Researcher: The target is phosphomannomutase from Pseudomonadota, possibly just one domain of it.

Target sequence: MTKLTCFKAYDIRGRLGEELNEDIAWRIGRAYGEYLKPKTIVLGGDVRLTSEALKLALAKGLQDAGVDVLDIGMSGTEEIYFATFHLGVDGGIEVTASHNPMDYNGMKLVREGARPISGDTGLRDVQRLAEAGDFPPVNEAARGSYRQISLRDAYIGHLLGYISVNNLTPLKLVFNAGNGAAGRSLTPSKRA

Starting minibinder: GIRRINFNTYPDPDDPNGRVVIISDPELFADVVEDEVEIVADNGQTVTMPLSVIRTFLRYAENGIDVIIYRDGDRLRPRLIER

The predicted pose of the binder on its target:
Amino acid sequence: MTKLTCFKAYDIRGRLGEELNEDIAWRIGRAYGEYLKPKTIVLGGDVRLTSEALKLALAKGLQDAGVDVLDIGMSGTEEIYFATFHLGVDGGIEVTASHNPMDYNGMKLVREGARPISGDTGLRDVQRLAEAGDFPPVNEAARGSYRQISLRDAYIGHLLGYISVNNLTPLKLVFNAGNGAAGRSLTPSKRA
Amino acid sequence: GIRRINFNTYPDPDDPNGRVVIISDPELFADVVEDEVEIVADNGQTVTMPLSVIRTFLRYAENGIDVIIYRDGDRLRPRLIER
């Protein structure tokens, strides 16, 4: 039995290399698949390069457990929760460092309906299976599929429901990475 | 609560009667503690949304996906532009 210190009370977090790596991500994916026995799981990851590597190792572990994987690409945790509910799949995993230092990463796990998997709700069971590592032999004929999909249009459409437009049309809002300085104007204005 | 933030507007190249607010700088929102932000355009128009929605759209933009929100008739519509 291998001790996996990346399992915390509510999620997975660990120092890269020592506590969390691609081999451990594979074990987590395999253990999640054996524990939940899902048909289909959605995966996403944040912007870090290490998140993509861990996500793909997770996907391989899930597939080896017979689980189909839908990869929504670069995403936030809220997007995985939305995706799990919107697609009606059996769960989801987001690979995210969140606010941790650059040499860390982590995972947040949900089951059907985007219900959290935390210490008392399944995370300890996933940990136990991953630490034991005595998985059945991989059934190559039953390996799950892997597909990349985009839910951006659906997710942004969902977010529009929170916007109140209390004024005259037409006003267009553009969110971009341009020069960005609010209040920088050749035509000063500006009252409250 | 609601935090009010003023923005300049610019002519909309796609609509001679339209105006555009450009939102690019996450630092404008760094000290916001309110749940919602009211975007106050210099032409008197306003749009209110949760701070979390603004941060999500800015995260998309930071990752190379510009988000455009516009009114089409009676509905709001998004347009996503990948760079």

Modeller: All structures and effects on binding here are a model's predictions, plausible but unmeasured.

Researcher: The first mutant is R4E+F57Y+Y60F. Binder Arg4 has no steady contact. In the binder's helix, Phe57 rests against target Ile156, Leu159, Ile163 and Phe175, while Tyr60 hydrogen-bonds to target Glu79 and touches Arg152 and Ile156.

Modeller: It is a poorer predicted binder. Phe60 lacks the hydroxyl for bonding to Glu79, and Tyr57 bonds to Ile156's backbone but leaves Ile163. Either change could be responsible.

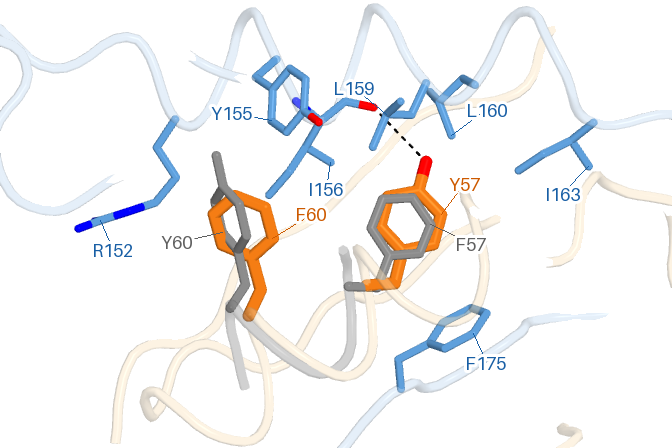
F57Y+Y60F near target Arg152, Ile156, Ile163 and Phe175, with old side chains gray, new ones orange and target residues blue. The close-ups each come from a single predicted structure, whose polar contacts are dashed; the description keeps to bonds found in a majority of the models.

Researcher: What about M49Y+I54K? Binder Met49, on a strand, contacts target Ile163 and Phe175, and the helix's Ile54 grazes Phe175.

Modeller: A large predicted loss. Tyr49 keeps only Ile163, and Lys54 still grazes Phe175. A rigid ring and a charge may both sit badly beside this hydrophobic patch.

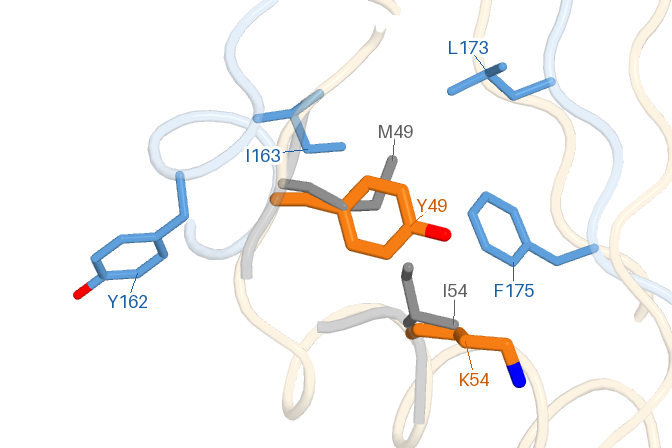
M49Y+I54K beside target Ile163, Leu173 and Phe175.

Researcher: N8S+Y10E alters a binder loop. Asn8 brushes target Ser185 and Ser189, and Tyr10 has no lasting partner.

Modeller: The prediction is essentially unchanged, so the starting sequence remains the working design. Ser8 skims target Leu186 and Glu10 finds no partner, suggesting these positions contribute little.

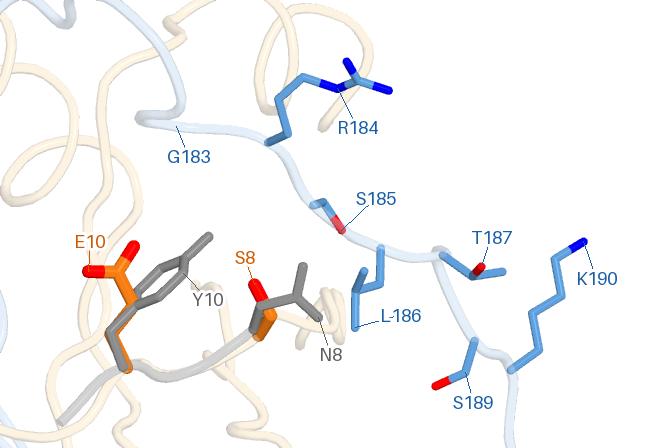
N8S+Y10E near target Ser185, Leu186 and Ser189.

Researcher: Next is S24D+M49L+D66E. Binder Ser24, in a loop, hydrogen-bonds to target Asn176, which the strand residue Asp66 also touches. Met49 lies against target Ile163 and Phe175.

Modeller: This is a much poorer predicted binder. No reliable placement on the target emerges, so contacts cannot explain the result.

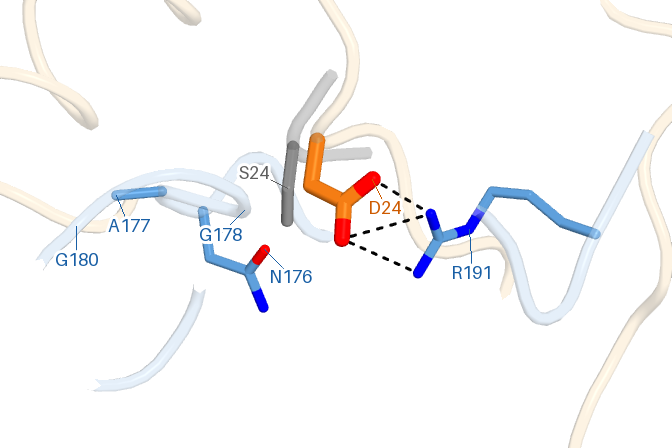
S24D near target Asn176, Ala177 and Gly178.

Researcher: And R4V+Y60R? Binder Arg4 is free of steady contacts, while Tyr60 meets target Glu79, Arg152 and Ile156.

Modeller: That gives a predicted loss. Arg60 forms a salt bridge with Glu79 but gives up Arg152 and Ile156, and Val4 stays unengaged. Charge pairing apparently cannot replace the ring's packing.

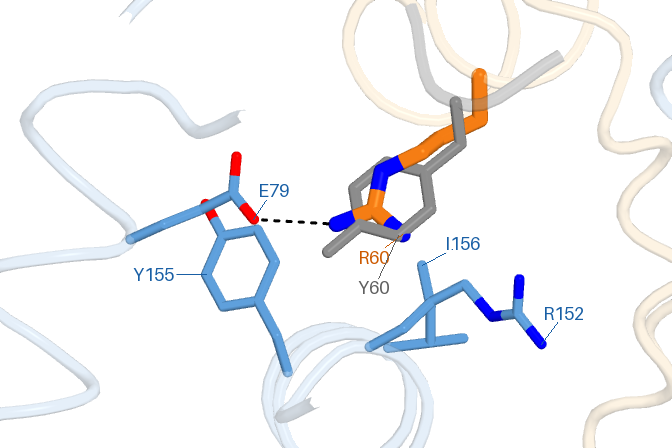
Y60R among target Glu79, Arg152 and Ile156.

Researcher: D66F comes alone, replacing the binder aspartate that touches target Asn176.

Modeller: It is a better predicted binder and becomes the working design. Phe66 keeps Asn176 and reaches target Arg184, Ser185 and Leu186. The ring probably helps by covering more surface, although binder Ser24 loses its bond to Asn176.

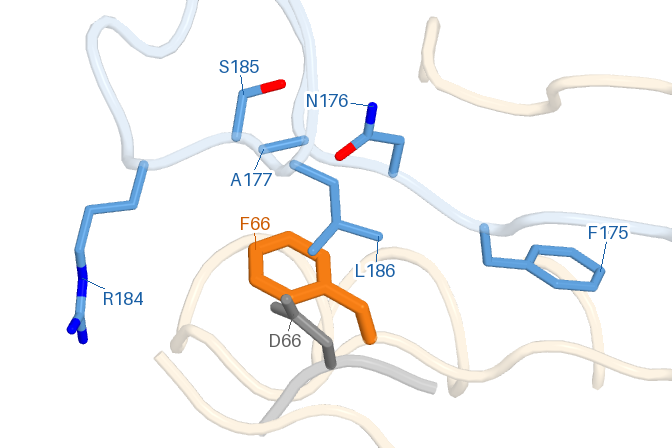
D66F with target Asn176, Arg184, Ser185 and Leu186.

Researcher: Then I22V+S24P+R71N. Binder Ile22, on a strand, grazes target Val174, Asn176 and Ala192. Ser24 touches Asn176 and pairs backbones with target Gly178, while the strand residue Arg71 bonds to target Leu168's backbone.

Modeller: A predicted gain, and all three swaps carry forward. Val22 settles against target Leu186 and Pro188, and Pro24 keeps the Gly178 bond. Asn71 touches Leu168 and pairs backbones with target Leu171. Extended strand pairing and a stiffer loop could both help, but the credit cannot be divided.

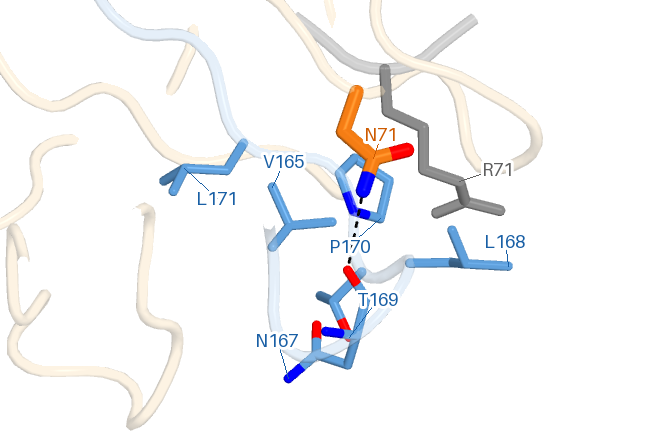
R71N beside target Asn167, Leu168 and Leu171.

Researcher: What does V20L do? Binder Val20 sits on a strand against target Lys172.

Modeller: It makes no real predicted difference and is not kept. Leu20 adds target Val174 while binder Val22 loses target Pro188, perhaps an even trade.

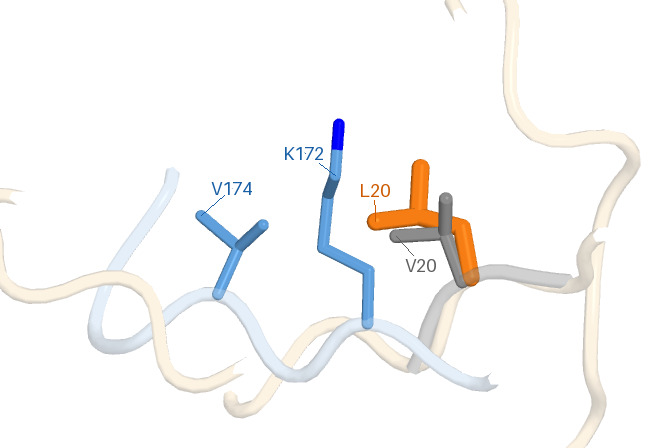
V20L near target Lys172 and Val174, with the old binder laid onto the new pose.

Researcher: Consider R19F+G44H+Y60N. The binder's strand residues Arg19 and Gly44 bond through their backbones, the former to target Pro170 and Lys172, the latter to Asn166. Tyr60 holds target Glu79, Arg152 and Ile156.

Modeller: The mutant is a poorer predicted binder. Phe19 and His44 preserve the backbone bonds, but Asn60 loses Glu79 and hardly reaches the other two. That shorter side chain is the likeliest cause.

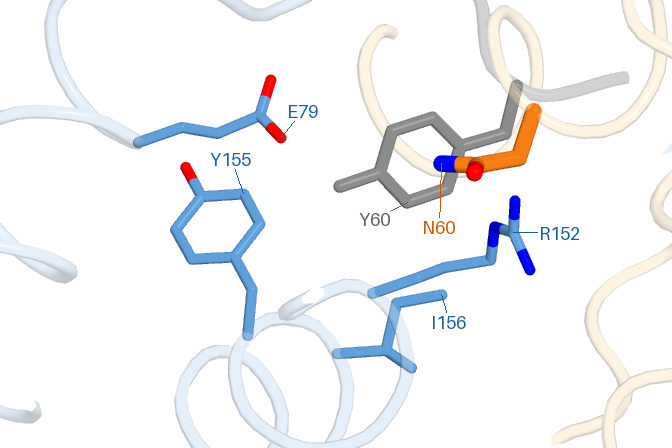
Y60N near target Glu79, Arg152 and Ile156.

Researcher: How about D25A+I68V+N71R? Binder Asp25, in a loop, brushes target Ala177 and Gly178. The strand residue Ile68 contacts target Lys172 and Val174, and Asn71 engages target Leu168 and Leu171.

Modeller: The result is a predicted loss. Ala25 and Val68 keep their partners, but Arg71 drops the backbone bond to Leu171. Bonds to target Asn166 and Asn167 from binder Gly44 and Gln45 also go, so this edge may fit less well.

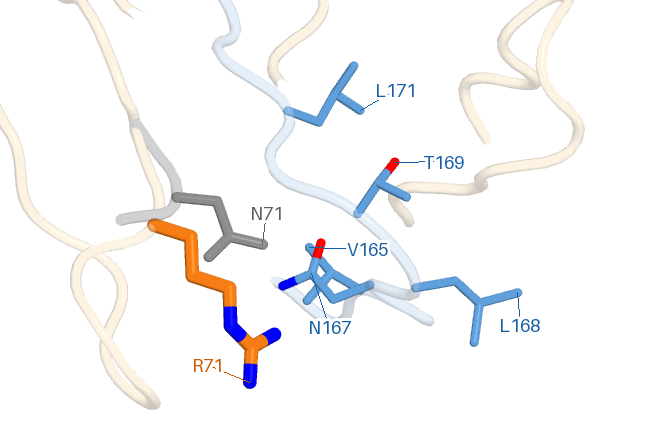
N71R beside target Val165, Asn167 and Leu171.

Researcher: And N71L alone, at the binder asparagine that touches target Leu168 and pairs with Leu171?

Modeller: Predicted binding stays level, and Asn71 remains. Leu71 retains the backbone bond and nestles against target Val165 and Leu171, so the amide side chain seems dispensable.

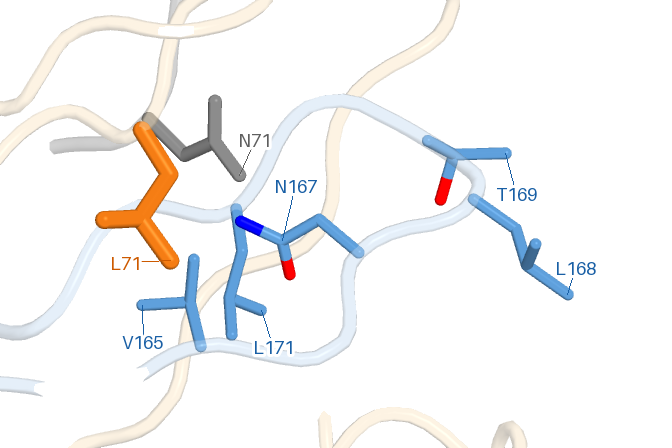
N71L with target Val165, Leu168 and Leu171.

Researcher: Now T9N+M49F+N71D. Binder Thr9, in a loop, skims target Leu171. Met49 contacts target Ile163 and Phe175, and Asn71 meets target Leu168 and Leu171.

Modeller: The predicted loss is large. Asn9 has no steady partner, Phe49 adds target Leu173, and Asp71 keeps the backbone bond but leaves Leu168. Binder Pro24 also loses target Gly178. A charge among leucines or an ill-fitting ring might be costly, though the contacts do not settle it.

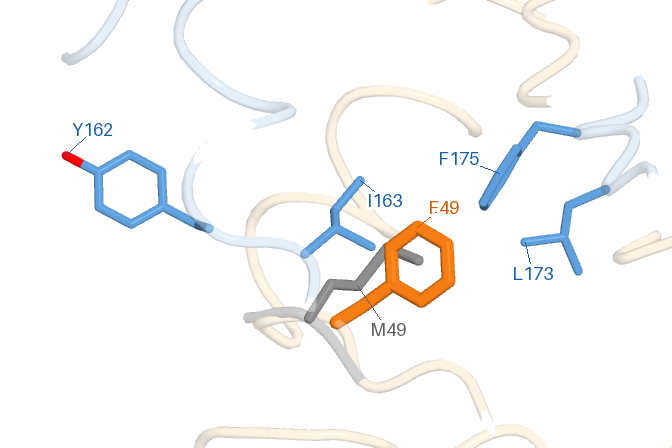
M49F among target Ile163, Leu173 and Phe175.

Researcher: What of N8E+Y60R+Y70F? Binder Asn8 grazes target Ser189 and Arg191, Tyr60 engages target Glu79, Arg152 and Ile156, and the strand residue Tyr70 leans on target Lys172.

Modeller: It is a poorer predicted binder, and it sits differently. Glu8 brushes target Ser185, and Phe70 now meets target Ile163, Val165, Leu171 and Leu173. Arg60 lies near Arg152 without bridging to Glu79. Repulsion may contribute, but the shift blurs the cause.

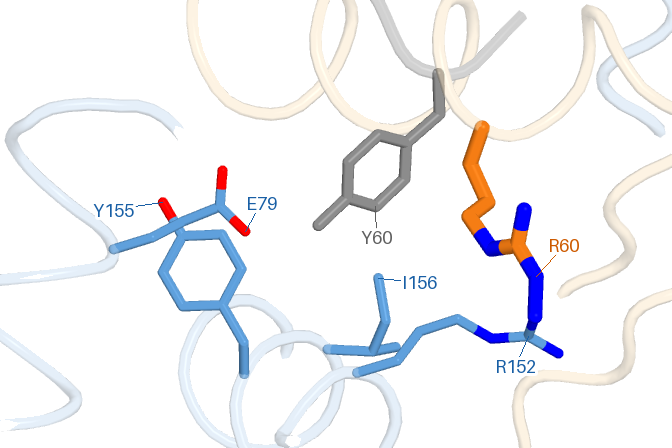
Y60R near target Glu79, Arg152 and Tyr155.

Researcher: Take F66D+P78H. Binder Phe66 by now contacts only target Asn176, and Pro78, on a strand, rests on target Ile156 and Leu160.

Modeller: This is a better predicted binder and the new working design. Asp66 still touches Asn176. His78 keeps both hydrophobic partners and hydrogen-bonds to the side chain and backbone of target Asp153. Those bonds plausibly drive the gain, though neither swap appears alone on this background.

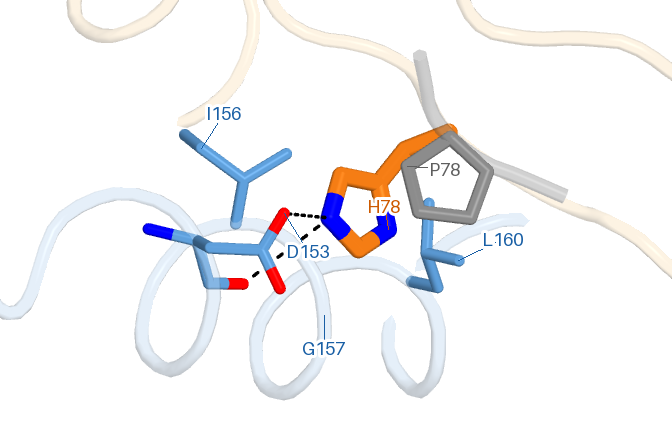
P78H with target Asp153, Ile156 and Leu160.

Researcher: Next, F7Y+Q45R+F57A. On binder strands, Phe7 has no steady contact, while Gln45 bonds to target Asn167 and Thr169 and touches Leu171. Phe57 covers target Ile156, Leu159, Ile163 and Phe175.

Modeller: A large predicted loss follows, and the binder moves. Tyr7 stays unengaged, Arg45 trades its bonds for one to target Pro170's backbone, and Ala57 retains only Phe175. Binder Arg19 loses its backbone pairing too. Removing the ring probably hollows out the hydrophobic center.

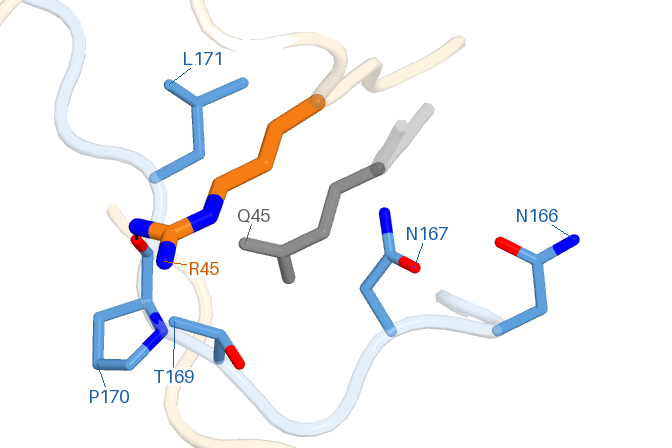
Q45R beside target Asn167, Thr169, Pro170 and Leu171.

Researcher: And R19H+V20L+I68V? Binder Arg19 pairs backbones with target Pro170 and Lys172, Val20 touches Lys172, and Ile68 touches Lys172 and target Val174.

Modeller: The prediction hardly moves, and the swaps are not kept. His19 loses Pro170, Leu20 gains Val174, and Val68 holds both partners. These positions seem to tolerate modest changes.

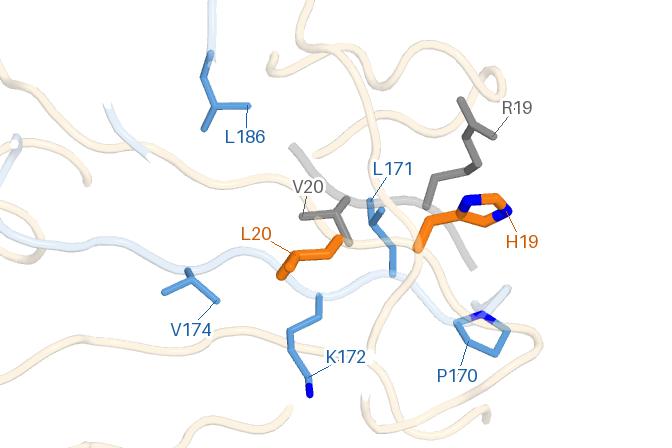
R19H+V20L near target Pro170, Lys172 and Val174.

Researcher: Which design is best overall?

Modeller: The one carrying I22V+S24P+R71N+P78H, with Asp66 restored. It is a far better predicted binder than the start, with a confidently modelled interface.

Final sequence: GIRRINFNTYPDPDDPNGRVVVIPDPELFADVVEDEVEIVADNGQTVTMPLSVIRTFLRYAENGIDVIIYNDGDRLRHRLIER

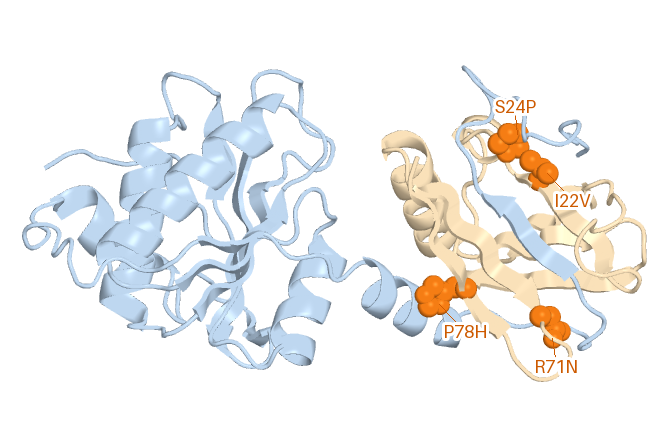
The final complex, with the target pale blue, the binder pale orange and side chains that differ from the start as orange spheres.

Researcher: What does this target want from a binder?

Modeller: The predictions favor backbone pairing along target Pro170 to Asn176, supplied by binder positions 19, 21, 23, 67, 69 and 71, and with target Ser164 and Asn166, supplied by 48 and 46. Asparagine or leucine suits 71.

For the target's hydrophobic patch of Ile156, Leu159, Ile163 and Phe175, they favor binder Phe57, with flexible Met49 alongside. At the rim they favor side chains that both pack and hydrogen-bond: binder Tyr60 to target Glu79, His78 to Asp153, and Gln45 to Asn167 and Thr169. Phenylalanine at 66 helps in one background, but the best design does without it.

They argue against replacing binder Met49, Phe57 or Tyr60, or putting a charge at 71. All of those changes come with other swaps, so each warning is an inference.